Researcher: One isoleucine on a strand of the target, a Marinobacter polyketide cyclase/dehydrase, lies nestled among the nanobody's side chains.

The target is: MAMYTIEIDETFDVPRNRVFALFADHGRFGKMLGAPVKRIQDSDQADPNGIGSVRKIGIGPLSLEETVIGFEPDSLIEYTITSMSPIRNHMGRIRFEDSGEGGTRVNYTITFEDIVPFTGKVVSAALEQGIRKGIKRVPKLA

The starting nanobody is: QVQLVESGGGLVQAGGSLRLSCAASGSISSFILMGWYRQAPGKQRELVAAIWRNGNPYYADSVKGRFTLSRDNAKNTVYLQMNSLKPEDTAVYYCNVINDGPYWGQGTQVTVSS

Folding the sequences together gives this model.
Amino acid sequence: MAMYTIEIDETFDVPRNRVFALFADHGRFGKMLGAPVKRIQDSDQADPNGIGSVRKIGIGPLSLEETVIGFEPDSLIEYTITSMSPIRNHMGRIRFEDSGEGGTRVNYTITFEDIVPFTGKVVSAALEQGIRKGIKRVPKLA
Amino acid sequence: QVQLVESGGGLVQAGGSLRLSCAASGSISSFILMGWYRQAPGKQRELVAAIWRNGNPYYADSVKGRFTLSRDNAKNTVYLQMNSLKPEDTAVYYCNVINDGPYWGQGTQVTVSS
Repeated sequence: MAMYTIEIDETFDVPRNRVFALFADHGRFGKMLGAPVKRIQDSDQADPNGIGSVRKIGIGPLSLEETVIGFEPDSLIEYTITSMSPIRNHMGRIRFEDSGEGGTRVNYTITFEDIVPFTGKVVSAALEQGIRKGIKRVPKLA
Repeated sequence: QVQLVESGGGLVQAGGSLRLSCAASGSISSFILMGWYRQAPGKQRELVAAIWRNGNPYYADSVKGRFTLSRDNAKNTVYLQMNSLKPEDTAVYYCNVINDGPYWGQGTQVTVSS
């Protein structure tokens, strides 16, 4: 089984709390990525998007569920796939840092292993392309 | 409904080791995710290590190579072996499982003296 890593590192002229809020809200995250996303389970933390919250991405048999497993306001979001999936050990990590002059640096990494050989290359390419395209919308949506 | 009981915390000098245990009221092989979080004074709770249903673990960068997460399905228990402890590892450590929702233990204090 092969290990795949996606790393996206971008800087925006938008305050960190606003960039974080965009990524943290499951519905707004879906709008940014251009994908149907619904929070199907609230966190038991004060923020309903916090640790333990679950989002459904997609419609029908190709949908998947992701659970937030790390949540540090304005700093970090971590999540993993918790439904049936052709990949395993999936970890999404989004780090938010000040970039100077009121801007934000976002470091977004995704790691996973394929279960079915050769599917990881397709999944990795699709995820990277989708996230890079979506993340360009941050200045507009934040 | 899941009940979690943590144990194994304590006071240890830097460089030392501790082993945390988390016993669950249900079969741990059926949980989606089980892991350990920690919260230091004045900081947010952070993920330390987690293990997926398929048995593969995840570790935060700050603990990789020092902490080892394992499980014993027969005892419904997850362990966190913490080696080469540093003062910055001082925190309350919480066991967590994800099943039909998140469940938390009450926490166990780990204090690493310099």

Modeller: That is the target's Ile69, against the binder's Leu33, Tyr37 and Leu47, with numbering sequential along each chain. All structures and binding outcomes here are computational estimates, and none has been measured.

Researcher: Is Leu33Asn, in CDR1, worth pursuing for binding?

Modeller: No, it is predicted to bind worse. Leucine rests against the target's Ile69, and asparagine yields no reliable pose. A polar amide probably suits that hydrophobic neighbour poorly.

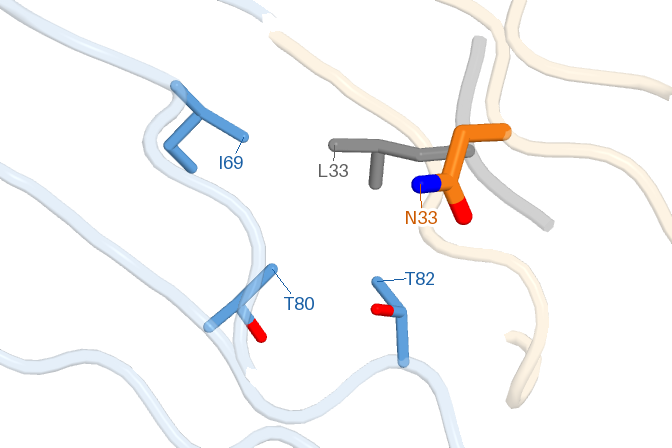
Leu33Asn laid onto the baseline pose near target Ile69, with the old side chain gray, the new one orange and target residues blue. Each close-up shows one of several predicted models, with close polar atoms joined by dashes; the text counts only contacts that most of the models share.

Researcher: Consider Trp52Val in CDR2. Does it raise, lower or preserve binding?

Modeller: It lowers predicted binding. Tryptophan covers the target's Thr80 and hydrogen-bonds to it. Valine has neither the reach nor a side-chain donor, which may explain why its complex is uncertain.

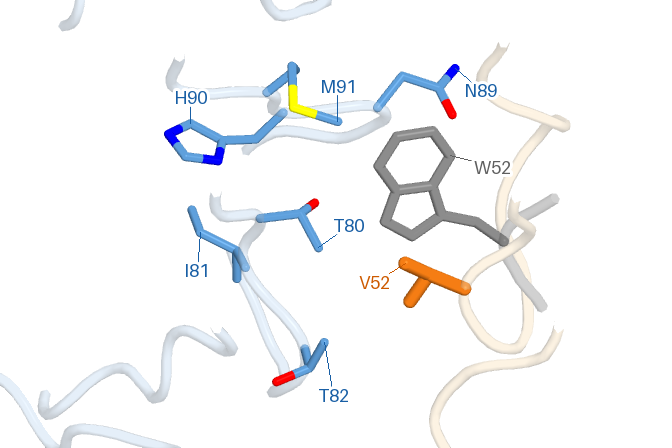
Trp52Val near target Thr80, Asn89 and Met91.

Researcher: How does binding shift, if at all, with Pro102Glu in CDR3?

Modeller: Downward, in the prediction. Proline lies against the target's Gly52, whereas the mutant has no dependable placement. Glutamate's charge may be unwelcome near the target's Asp44.

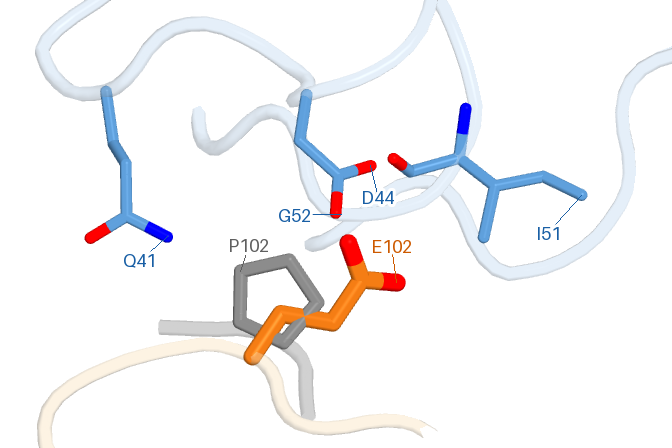
Pro102Glu laid onto the baseline pose near target Asp44 and Gly52.

Researcher: Would Ile98Val, also in CDR3, hurt the binder's grip?

Modeller: Yes, it is expected to weaken it. Isoleucine touches the target's Thr67. Valine is only one carbon smaller, yet gives no convincing pose, suggesting that reach matters here.

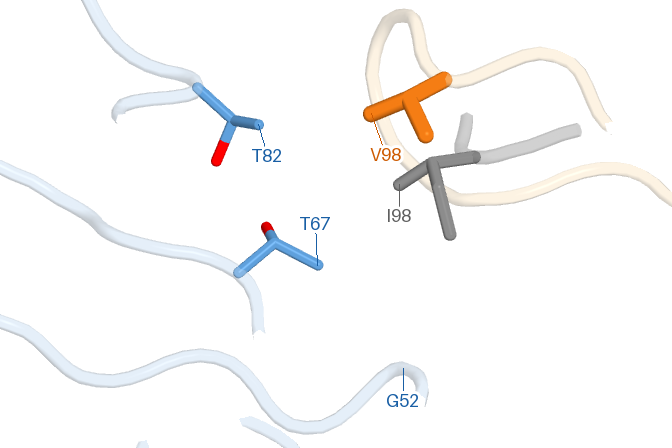
Ile98Val near target Gly52 and Thr67.

Researcher: What does Ile98Asp do to affinity?

Modeller: It lowers predicted affinity, again leaving the pose uncertain. Aspartate puts a short, charged group where hydrocarbon meets the target's Thr67, probably a poor substitute. The starting design remains the baseline.

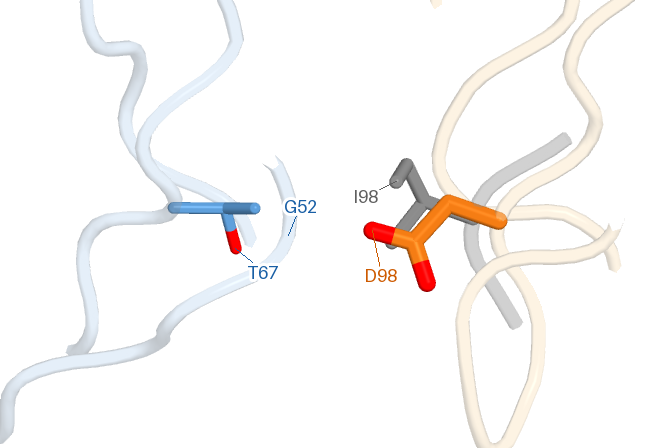
Ile98Asp laid onto the baseline pose near target Gly52 and Thr67.

Researcher: Tell me if Ile32Arg, in CDR1, compromises binding.

Modeller: It doesn't; predicted binding is far stronger. Isoleucine contacts only the target's Thr82. Arginine keeps that contact, lies along Val54 and forms a salt bridge with Glu65, so its length and charge both appear useful. The binder's Gly101 also gains a backbone hydrogen bond to target Gln41, though binder Asp61 loses its salt bridge to target Arg93. This mutant becomes the baseline.

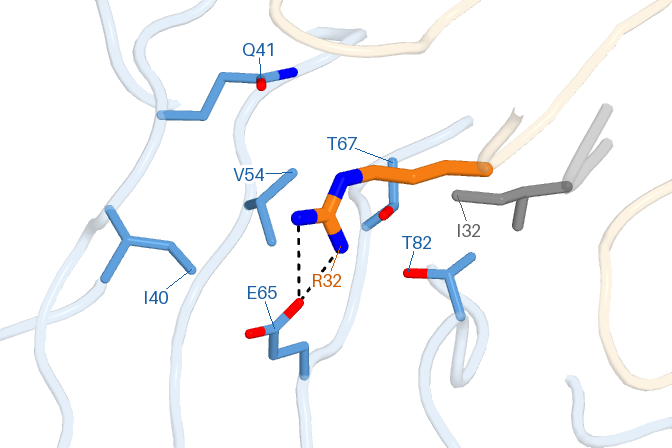
Ile32Arg near target Val54, Glu65 and Thr82.

Researcher: Is Gly101Leu, in CDR3, worth pursuing?

Modeller: No, modelled binding is worse. Glycine's backbone hydrogen bond to the target's Gln41 disappears, and leucine only grazes that residue, adding bulk with little new contact.

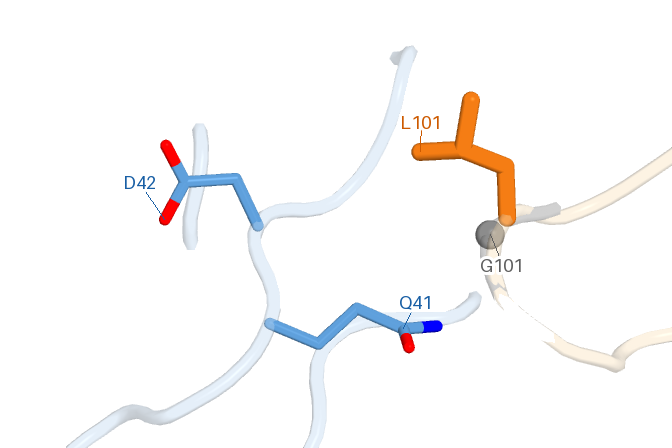
Gly101Leu near target Gln41 and Asp42.

Researcher: Consider Pro102Ile. Is binding raised, lowered or preserved?

Modeller: Raised, by prediction. In this baseline, proline meets the target's Asp44 and Gly52. Isoleucine keeps both and adds Ser43, so a larger, uncharged side chain seems to fit this loop edge better. The change joins Arg32 in the baseline.

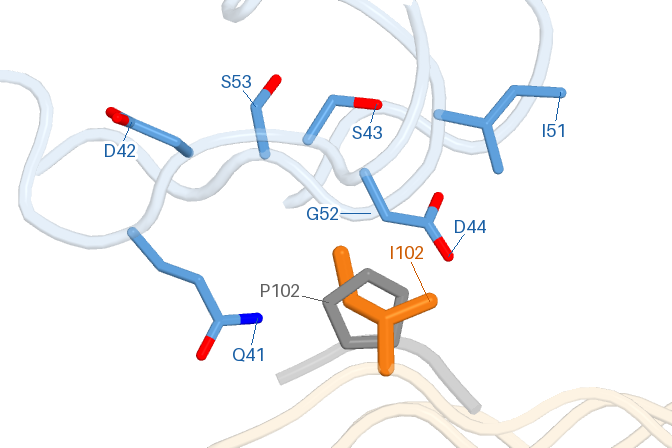
Pro102Ile near target Ser43, Asp44 and Gly52.

Researcher: Can you tell me how binding shifts with Gly101Lys?

Modeller: Predicted binding hardly moves, so glycine stays. Like leucine, lysine loses the backbone bond to the target's Gln41, meaning that loss alone cannot explain leucine's result. New bonds from binder Tyr58 to target Glu78, and binder Asp61 to target Arg93, may compensate.

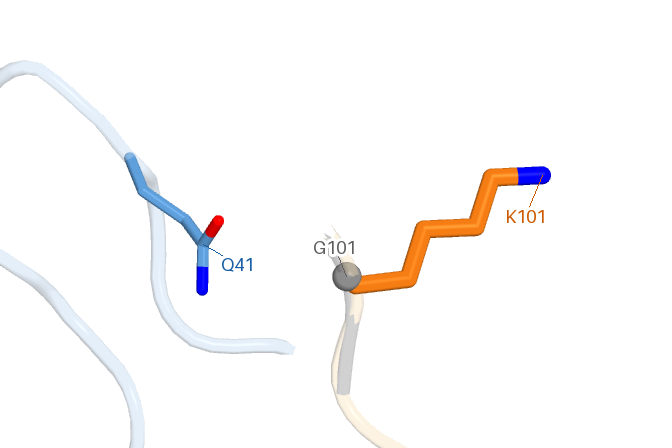
Gly101Lys near target Gln41.

Researcher: Would Asn56Asp, in CDR2, hurt the grip?

Modeller: No, it is expected to improve it. Asparagine hydrogen-bonds to the target's Arg88 and, through its backbone, to Asn89. Aspartate gives up Arg88 but bonds to and nestles against Asn89. The binder's Trp52 and Asn54 also engage Asn89, while Trp52 loses packing on target Ile69 and Thr80. This regrouping around Asn89 may account for the gain, and Asp56 enters the baseline.

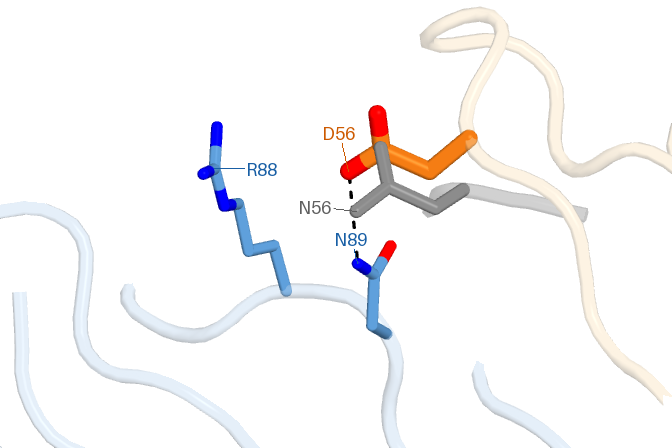
Asn56Asp near target Arg88 and Asn89.

Researcher: What does Asp56Trp do to affinity?

Modeller: It sharply lowers computed affinity. Tryptophan leans on the target's Arg88 and abandons Asn89, while the binder's Arg32 loses a hydrogen bond to target Thr82. A compact polar group apparently fits better than a bulky ring.

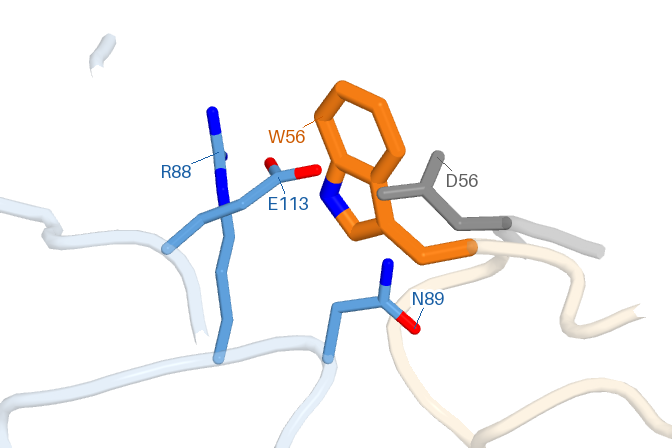
Asp56Trp near target Arg88 and Asn89.

Researcher: Tell me whether Ile102Lys compromises binding.

Modeller: Yes, severely, in the prediction. Isoleucine's fit against the target's Ser43, Asp44 and Gly52 dwindles to a brush with Asp44, despite the opposite charges. The binder's Arg32 also loses its Glu65 salt bridge and Val54 contact on the target. Together with the glutamate mutant, this suggests that either charge is unsuitable here.

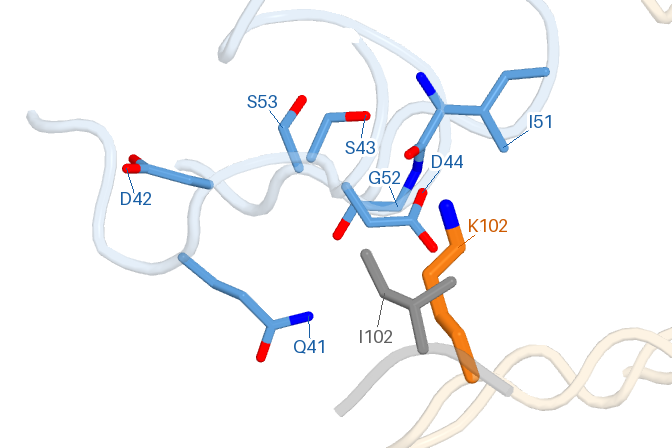
Ile102Lys near target Ser43, Asp44 and Gly52.

Researcher: Is Asp100Asn, in CDR3, worth pursuing?

Modeller: Not for binding, which is predicted to be about the same. Both side chains merely skim the target's Gln41, so the charge probably matters little. The binder's Gly101 regains its backbone bond to Gln41 without evident benefit, and the baseline stands.

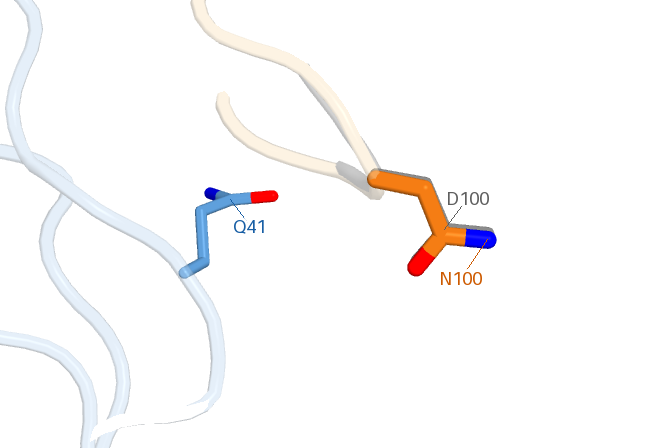
Asp100Asn near target Gln41.

Researcher: Consider Asn54Arg in CDR2. Does it raise, lower or preserve binding?

Modeller: It lowers modelled binding. Asparagine hydrogen-bonds to the target's Asn89, whereas arginine makes only glancing contact with Ser85, Arg88 and Ile115. The binder's Trp52 also loses its packing on Asn89. Arginine is probably too long to preserve that arrangement.

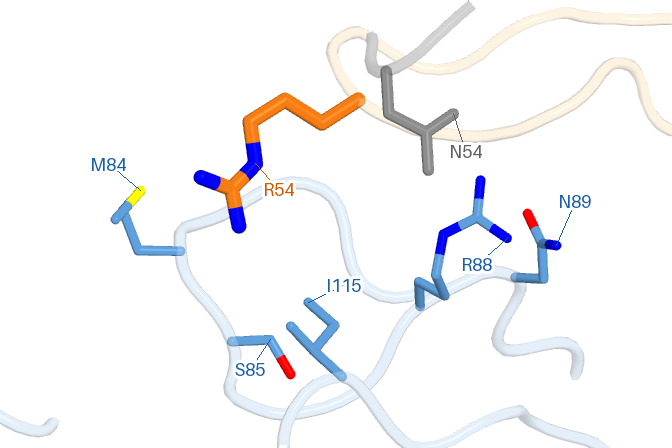
Asn54Arg near target Ser85, Arg88, Asn89 and Ile115.

Researcher: How does binding shift with Tyr58Asp, also in CDR2?

Modeller: Steeply downward, by prediction, with no trustworthy pose. Tyrosine rests on the target's Met91 and hydrogen-bonds to Arg93. Aspartate could attract arginine in principle, but likely lacks the reach and cannot replace the ring against methionine.

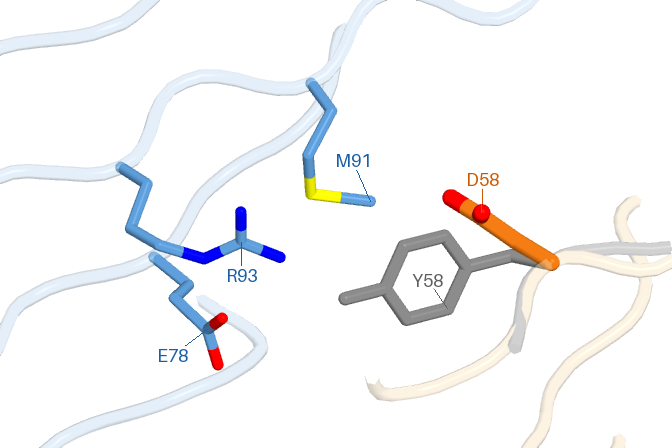
Tyr58Asp laid onto the baseline pose near target Glu78, Met91 and Arg93.

Researcher: Would Tyr58Asn hurt the grip?

Modeller: Yes, it is expected to weaken it. Asparagine scarcely reaches the target's Met91 and loses the Arg93 bond, while the binder's Trp52 and Asn54 let go of target Asn89. Both substitutions point to the value of the ring, and aspartate's larger drop may reflect repulsion from the target's nearby Glu78.

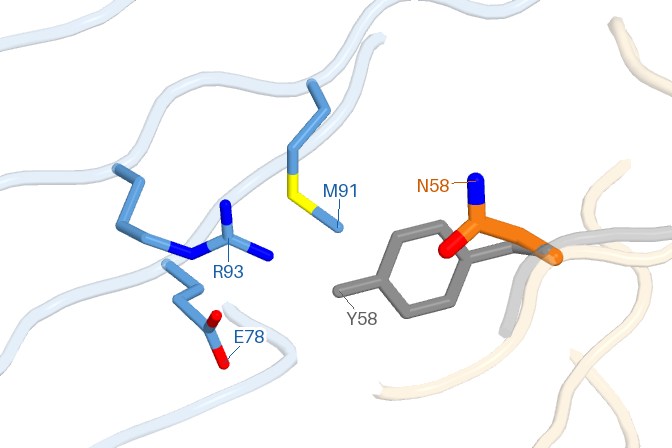
Tyr58Asn near target Glu78, Met91 and Arg93.

Researcher: Which design comes out best overall?

Modeller: Ile32Arg/Asn56Asp/Pro102Ile, which has a confidently modelled interface and is predicted to bind far better than the start.

Its sequence is: QVQLVESGGGLVQAGGSLRLSCAASGSISSFRLMGWYRQAPGKQRELVAAIWRNGDPYYADSVKGRFTLSRDNAKNTVYLQMNSLKPEDTAVYYCNVINDGIYWGQGTQVTVSS

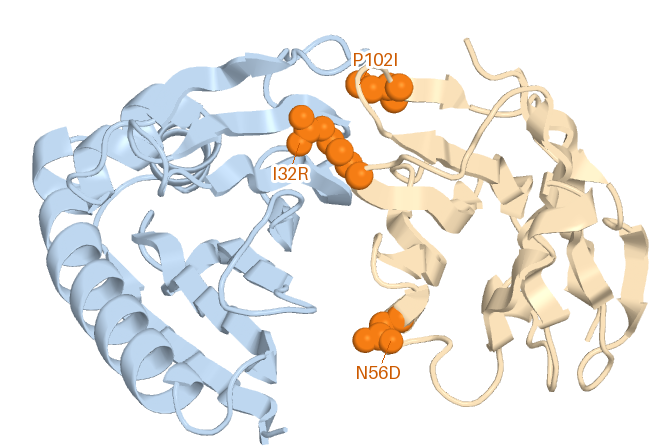
The final complex, with the target pale blue, the binder pale orange and the side chains of Ile32Arg/Asn56Asp/Pro102Ile as orange spheres.

Researcher: What does this target want from a binder?

Modeller: The predictions favor hydrophobic cover on the target's strands: binder Leu33 against Ile69, and binder Ile98 against Gly52 and Thr67. Framework residues Tyr37, Leu47 and Trp104 extend that cover over target Ile51 and Ile69, though no mutant tests them. Binder positions 52 and 58 suit large aromatics that pack on the target's Met91 and hydrogen-bond to its Thr80 and Arg93, respectively.

Around that core, the predictions favor a long, positive side chain at binder position 32 for target Glu65, compact polar ones at 54 and 56 for target Asn89, and isoleucine at 102 for target Ser43, Asp44 and Gly52. Binder position 100 tolerates losing its charge, and 101 accepts lysine better than leucine. The predictions argue against shrinking the aromatics or Ile98, making 33 polar, adding bulk at 54 or 56, and placing either charge at 102.